A nanobody for Hjc, an archaeal Holliday junction resolvase

How does a binder hold a surface that is greasy in the middle and charged around the edge? That is the problem this site poses. The target is Hjc, an archaeal enzyme that cuts four-way DNA junctions, and the binder is a nanobody. The structures here are models, and every gain, loss or flat result is a computed estimate, not a measurement. Residues are numbered sequentially along each chain.

The target sequence: MATNRKIGNSFETEFCELLFQHGFWCHNMAQNAAGQPADVIAVKGKTAYLIDCKVCSNNRFPLSRVEENQHFAMETWKACGNGEGWFALKVEDEIIMIPHFSMVALSYEKSALNLTDIREYGTPLERWLKKC
The starting nanobody: QVQLQESGGGLVQAGGSLRVSCAASGRYQDDQIMAWFRQAPGKEREFLAAMSDEERTLYGDSVRGRFTISRDYAKNSVDLQLDGLRPEDTAVYYCAAIIPDPTQHGPFIPVYWGQGTQVTVSS

Structure prediction before any mutation:
């Protein structure tokens, strides 16, 4: 049975376009099934990145939005010999990258990240891309 | 199973420094997170610092700038350097290993605790 995609871009689609413009190969997995553990696989220079995309309403990210299957996927990804998984947070007009490690550790201190937390513990996409 | 043993606690004067160490033994996962917590009498356990297997670090708001987490590969330990100690830092300091368990699903990730080491800061 054929599925129709929404007209217009989701954040995941726009994120993949940005990475592609910076020399990544990207695949947006979110288009195939509900409940996927991550949205994007991106590859550059033999390094693979597993990335989940989150839109942050009201400049706030409840840490419970990192779901069980996302924790499991990011841990398995790393256990298979890859680097850590990442979360791409769209907040206001910015995209900020937070590693899975930080989401786990902060959950022991906070229930949610406000905008100050996101900027403190995350890396703006432009700077993150330079490290890749 | 992971076994954790804290050491290095003791009595120290305000303004002083102390280093607490966490030796880990037993089975490990290569991707485990090592963390330090503390618990003062009558208070909830408080997160202090964490370190990934790749030495990424993160500090709790109350201790940033005063406490430093580091790994000692010769001792296979994760240490917390406590500088600028104040009487309110008096607590039992616990080492923890946060080890993802792919067979357990939920909002929690298993945590293994050490027995704790007492740090007492006198005025």
């Amino acid at each position: 049975m054929a599925t129709n995609r929404k007209i217009g871009n989701s954040f995941e689609t726009e994120f993949c376009e940005l990475l592609f413009q910076h020399g990544f190969w990207c695949h947006n997995m979110a288009q195939n099934a509900a409940g996927q553990p991550a949205d994007v696989i991106a590859v550059k220079g033999k390094t693979a990145y597993l990335i989940d995309c989150k839109v942050c309403s009201n400049n706030r990210f409840p840490l419970s939005r990192v779901e069980e299957n996302q924790h499991f996927a990011m841990e398995t990804w790393k256990a298979c010999g890859n680097g850590e998984g990442w979360f791409a947070l769209k907040v206001e007009d910015e995209i900020i990258m937070i590693p899975h490690f930080s989401m786990v550790a902060l959950s022991y201190e906070k229930s949610a990240l406000n905008l100050t937390d996101i900027r403190e513990y995350g890396t703006p996409l432009e700077r993150w891309l330079k490290k890749c | 199973q992971v076994q954790l043993q804290e050491s290095g606690g003791g009595l120290v004067q305000a303004g002083g420094s102390l280093r607490v160490s966490c030796a880990a033994s037993g089975r490990y996962q290569d991707d485990q997170i090592m963390a330090w917590f503390r618990q003062a009498p009558g208070k909830e356990r408080e997160f202090l610092a964490a370190m990934s297997d790749e030495e990424r670090t993160l500090y709790g708001d109350s201790v940033r700038g005063r406490f430093t987490i580091s790994r000692d590969y010769a001792k296979n330990s994760v240490d917390l350097q406590l500088d600028g100690l104040r009487p309110e830092d008096t607590a039992v300091y616990y080492c923890a290993a946060i080890i993802p368990d792919p067979t357990q699903h939920g909002p929690f990730i298993p945590v293994y605790w050490g027995q704790g080491t007492q740090v007492t800061v006198s005025s």

What does the target offer? Its F72, F101, V104, A105, L106 and Y108 make an oily patch, while E68, E75, E84, E109 and K78 bring charge close by. An oily side chain suits the first group. Near the second, the sign of a charge matters. In the starting model, the binder's L58 sits on the oily patch, its R56 pairs with the target's E84, and its D53 pairs with K78. Each mutant below is compared with the parent, the best design so far.

Take L58I, in CDR2, together with G106E, in CDR3. Is complex formation with the target favoured or disfavoured by this pair? Favoured, the prediction says, and the mutant becomes the parent. L58 packs on the target's F101, S102, A105, L106 and Y121, and I58 touches the same five. Residue 106 only grazes E68, before and after. The contacts therefore don't explain the gain, and the pair leaves the credit unassigned.

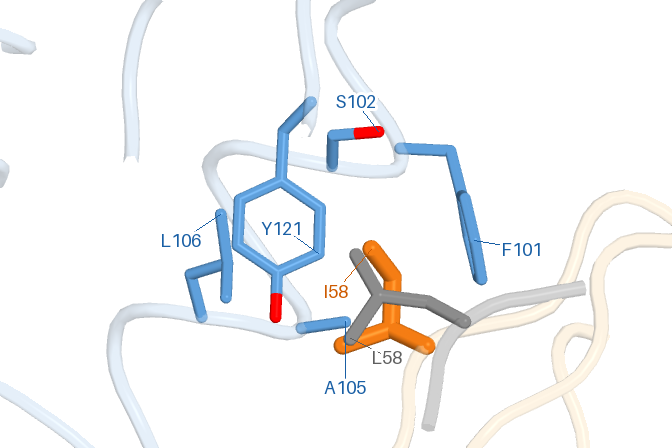
Close-up of L58I, with the old side chain in gray, the new one in orange and target residues F101, S102, A105, L106 and Y121 in blue. The close-ups each come from a single predicted structure, whose polar contacts are dashed; the text follows the consensus of the predictions, so the two can differ.

Now R56E in CDR2, with I98L in CDR3. What's the verdict? Unfavourable, with weaker predicted binding, so the parent stays. R56 forms a salt bridge with the target's E84 and packs on P99 and F101. E56 keeps only F101 and sets a negative charge near E84's own. Repulsion there probably hurts. L98 still packs on Y108, as I98 does, though its share in the loss can't be separated.

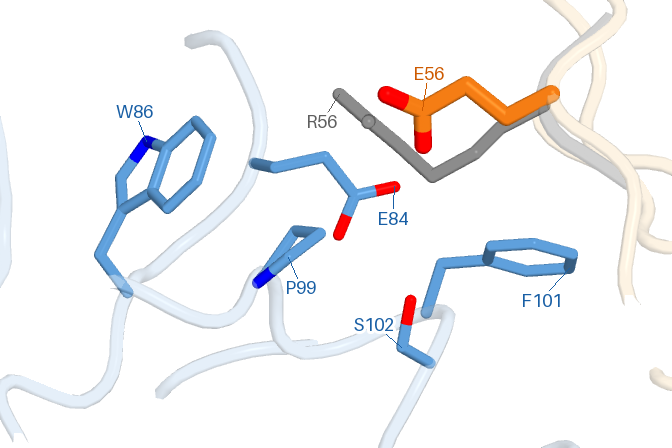
Close-up of R56E, with target residues E84, W86, P99, F101 and S102.

What if position 56 carries no charge at all? Does the mutant with R56L and E106R, the latter in CDR3, bind the target more tightly than the parent does? No, just as tightly by prediction, and the parent is kept. L56 gives up the salt bridge with E84 but still packs on E84, P99 and F101. That retained packing may make up for the lost charge pair. R106 has no steady contact with the target, where E106 had only a faint one with E68.

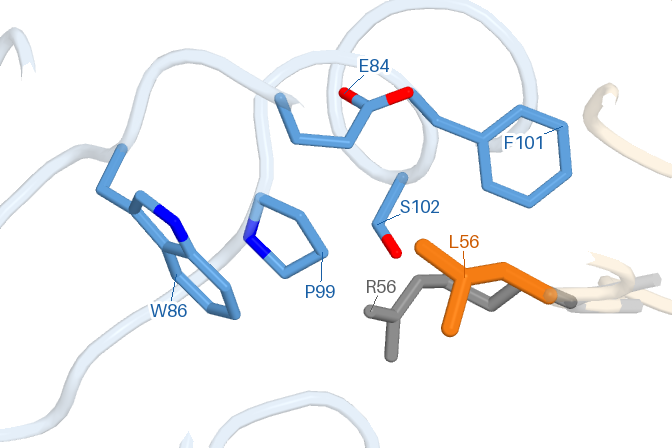
Close-up of R56L, with target residues E84, W86, P99, F101 and S102.

Turn to a small residue, A50 in CDR2, which packs on the target's F101. Is complex formation favoured or disfavoured by A50F, made along with P107N in CDR3? Strongly disfavoured, in the model's estimate, and the parent stands. Yet F50 touches more of the target: F101, A105 and Y108. N107 loses the slight contacts P107 had with E68, H71 and E75. Perhaps the much larger ring is too bulky for this spot, but the mutant doesn't isolate it.

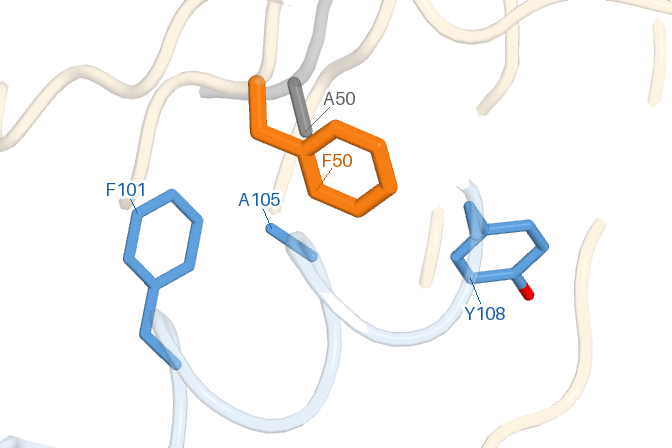
Close-up of A50F, with target residues F101, A105 and Y108.

What's the verdict on I98V and I109L, both in CDR3? Favourable: predicted binding improves, and both mutations pass into the parent. V98, smaller than I98, now only brushes Y108. I109 has no steady contact in the parent, whereas L109 packs on the target's H71, F72 and E75, and its backbone hydrogen-bonds to E68. The new packing at 109 is the likelier source of the gain, though the two mutations arrive together.

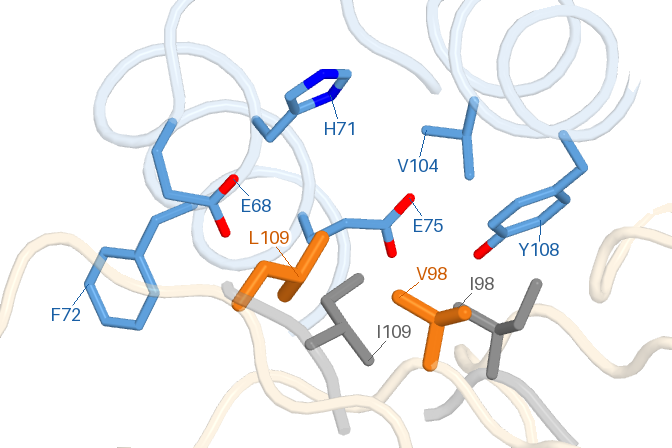
Close-up of I109L and I98V, with target residues E68, H71, F72, E75, V104 and Y108.

Does the mutant with A50S in CDR2 and P100L in CDR3 bind the target more tightly than the parent does? No, far less tightly, according to the prediction, and the parent is unchanged. A50 packs on F101, and P100 on F72, E75 and T76. For the mutant, the model settles on no reliable arrangement, so its new contacts can't be read. Serine is nearly as small as alanine, so bulk at 50 is a poor explanation here. Either mutation could be at fault.

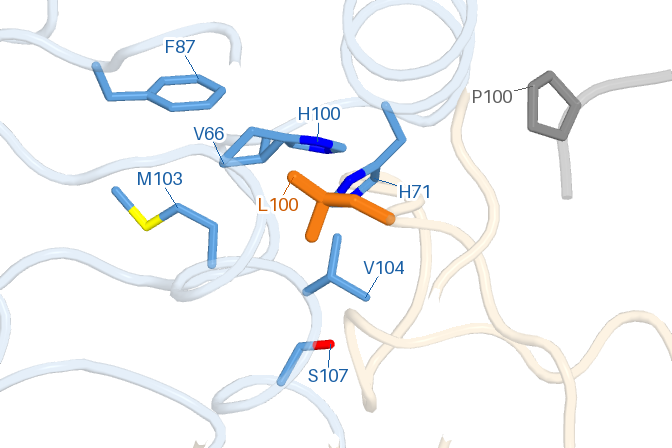
Close-up of P100L laid onto the earlier design's pose, with target residues V66, H71, F87, H100, M103, V104 and S107.

Next comes a single mutation, S52R in CDR2. Is complex formation favoured or disfavoured? Favoured, again by prediction, and R52 joins the parent. S52 merely packs on the target's F101. R52 keeps that contact, adds packing on K78 and E84, and forms salt bridges with E75 and E84. It also lies near K78, a like charge, but two acidic partners plausibly outweigh one basic neighbour. Meanwhile the binder's D31 takes up a salt bridge with K78 as D53 lets go of its own.

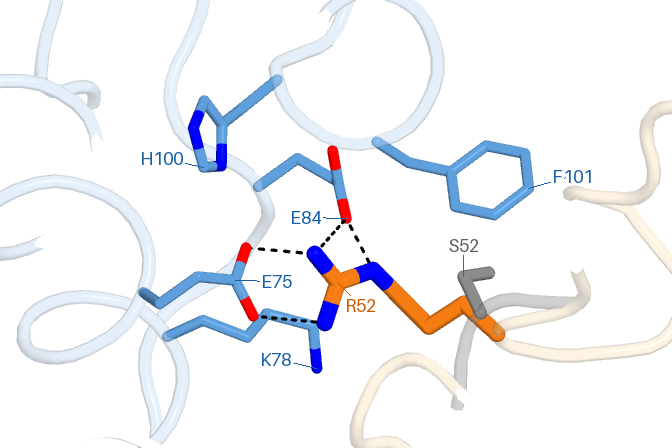
Close-up of S52R, with target residues E75, K78, E84, H100 and F101.

What's the verdict on D101L, a lone mutation in CDR3? Unfavourable, with much weaker predicted binding, so D101 stays in the parent. This is a puzzle, because D101 hardly meets the target, just grazing F72, and L101 grazes E68 and F72. The whole pose shifts, however: the binder's Q29 loses its contacts with A79, and I33 no longer packs on E75. Why one side chain should cost so much, the contacts don't say.

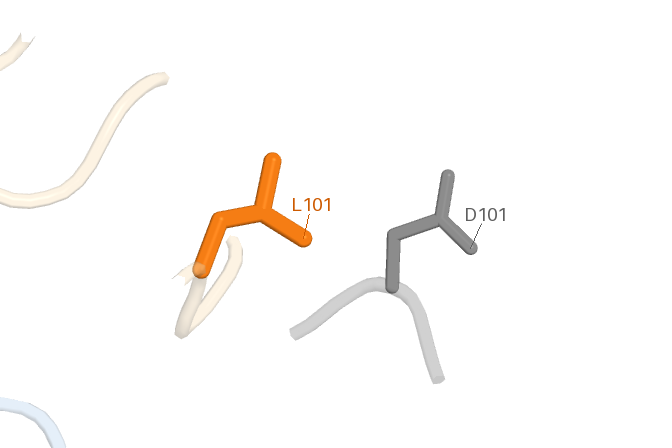
Close-up of D101L, the old binder laid onto the new pose, with no target residue close enough to be drawn.

Does the mutant with I58L in CDR2 and D101Y in CDR3 bind the target more tightly than the parent does? No, far less tightly, the model predicts, and the parent holds. I58 packs on F101, S102, A105, L106 and Y121, whereas L58 is left with A105, Y108 and E109. Y101 gains a hydrogen bond to E68 and packs on E68 and F72. Those additions don't rescue the mutant. Losing F101 from under position 58 may matter, but so may losing D101.

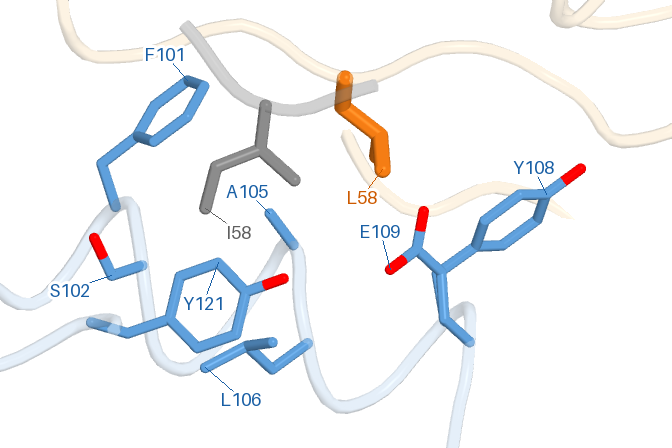
Close-up of I58L, with target residues F101, S102, A105, L106, Y108, E109 and Y121.

Consider Q29N in CDR1, alone. Is complex formation favoured or disfavoured? Neither: predicted formation is unaffected, and the parent keeps Q29. The Q29 side chain hydrogen-bonds to the backbone of the target's A79 and packs on that residue. The shorter N29 has no steady contact at all. So this hydrogen bond appears to contribute little, and its loss alone is unlikely to account for the D101L result.

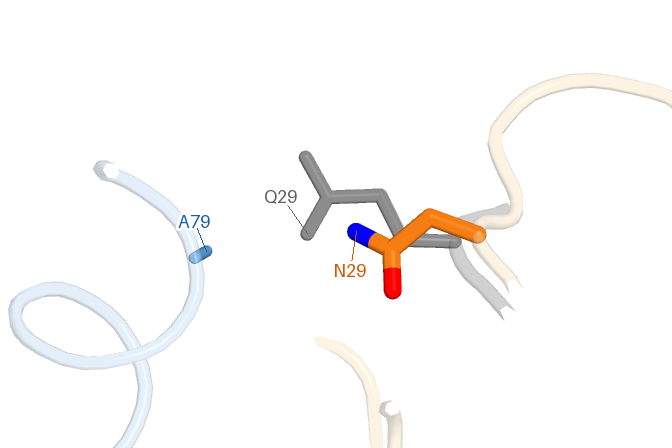
Close-up of Q29N, with target residue A79.

What's the verdict on A50L in CDR2 with F108I in CDR3? Unfavourable, with far weaker binding expected, and the parent remains. A50 packs on F101 and F108 on E68. The mutant gives no dependable pose, so what L50 and I108 would touch is unknown. Leucine, like phenylalanine, is bulkier than alanine, and crowding is again possible at 50. F108I may share the blame, since the mutations aren't tested apart.

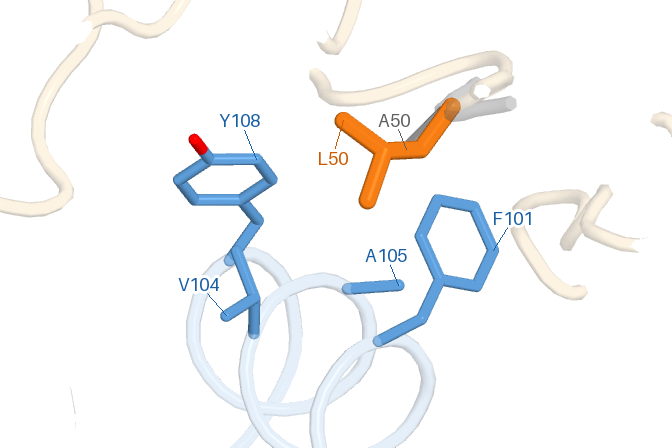
Close-up of A50L, with target residues F101, V104, A105 and Y108.

Does the mutant with D31T in CDR1 and M51V in CDR2 bind the target more tightly than the parent does? No, just as tightly by the computed estimate, and the parent goes on as before. D31 forms a salt bridge with the target's K78, while the uncharged T31 only grazes it. Residue 51 lightly touches F101 either way. The salt bridge at 31 seems to be worth little, unless M51V hides a cost.

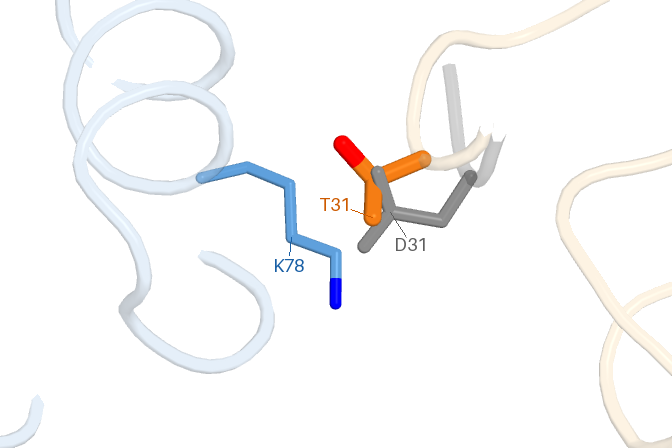
Close-up of D31T, with target residue K78.

And P100S, on its own in CDR3: is complex formation favoured or disfavoured? Neither, in the prediction, so the parent retains P100. S100 packs on the same target residues as P100, namely F72, E75 and T76, which fits the flat result. Q29 loses its contacts with A79 once more, again without a predicted penalty.

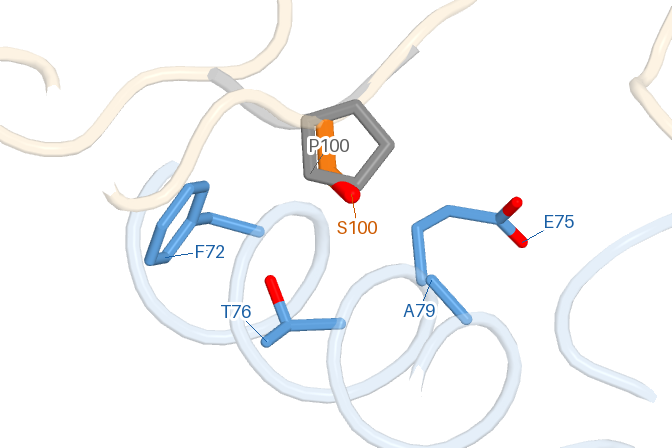
Close-up of P100S, with target residues F72, E75, T76 and A79.

What's the verdict on R52S in CDR2, combined with P107A in CDR3? Unfavourable, with weaker predicted binding, and the parent stays put. S52 returns to packing on F101 alone, without the salt bridges to E75 and E84. D53 and E54 both pair with K78 instead, which doesn't make up the difference. A107 slips from packing on F72 to grazing E68. Losing the positive charge beside two acids is a likely cause, in line with S52R, but P107A may add to it.

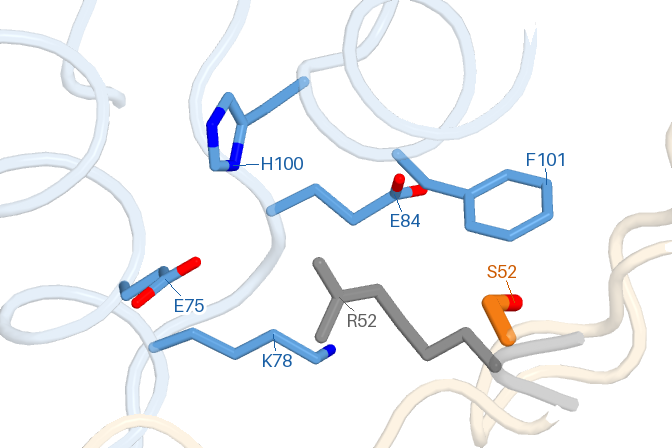
Close-up of R52S, with target residues E75, K78, E84, H100 and F101.

Finally, does the mutant with I33K in CDR1 and F108W in CDR3 bind the target more tightly than the parent does? No, far less tightly, on the model's reckoning, and the parent survives. I33 packs on E75, F101 and V104, and F108 on E68. The model finds no trustworthy pose for the mutant. Lysine's charge probably sits badly beside the oily F101 and V104, even with E75 near, but F108W could also be responsible.

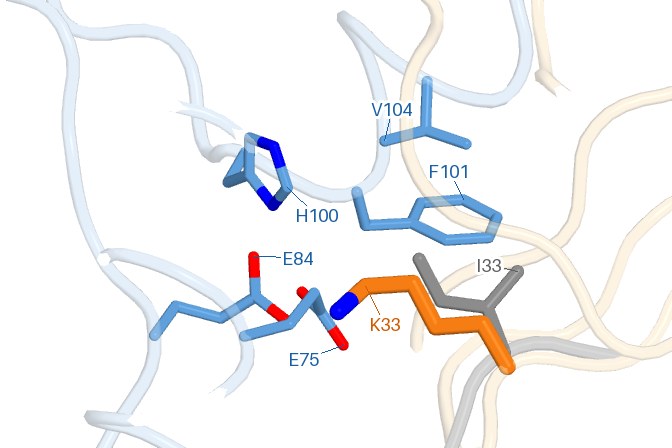
Close-up of I33K laid onto the earlier design's pose, with target residues E75, E84, H100, F101 and V104.

Which design comes out on top? The S52R mutant, which carries L58I, G106E, I98V, I109L and S52R. It is predicted to bind far better than the starting nanobody.

The best design: QVQLQESGGGLVQAGGSLRVSCAASGRYQDDQIMAWFRQAPGKEREFLAAMRDEERTIYGDSVRGRFTISRDYAKNSVDLQLDGLRPEDTAVYYCAAVIPDPTQHEPFLPVYWGQGTQVTVSS

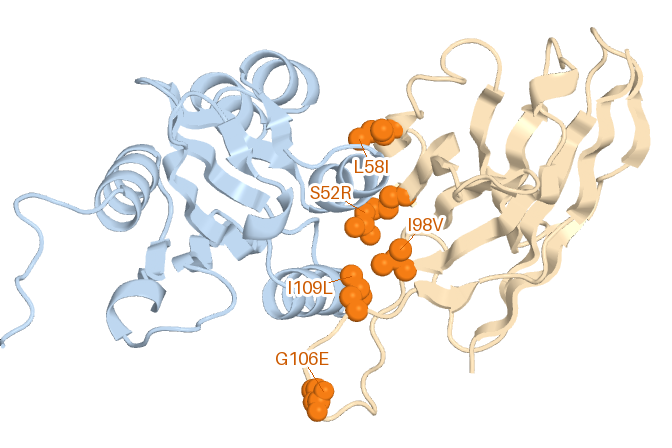
The whole final complex, with the target in pale blue, the binder in pale orange and the side chains that differ from the start as orange spheres.

So what does this target want from a binder? On the oily patch, the predictions favor fitted, uncharged side chains: I58 over F101, A105 and L106, I33 against F101 and V104, and L109 against H71 and E75. The evidence for each comes from paired mutations, so it is suggestive only. F37 and F47, in the framework, pack on Y108 but are never varied.

At 50, alanine is the safe choice. Phenylalanine, serine and leucine all come with large predicted losses, though always beside a second mutation. At 100, proline and serine do equally well, while leucine appears only in a failing pair.

Near E75 and E84, the predictions favor positive charge. R52 has the clearest support, because S52R is tested alone. At 56, arginine and leucine come out level, so a salt bridge isn't essential there, but glutamate, tested in a pair, looks unwise beside E84.

What should be left alone? D101, above all: D101L alone is predicted to be very costly, for reasons the contacts don't show. And where is there freedom? Q29 can become asparagine without a predicted cost, and D31 can probably become threonine. A visible hydrogen bond or salt bridge, then, isn't always one that counts.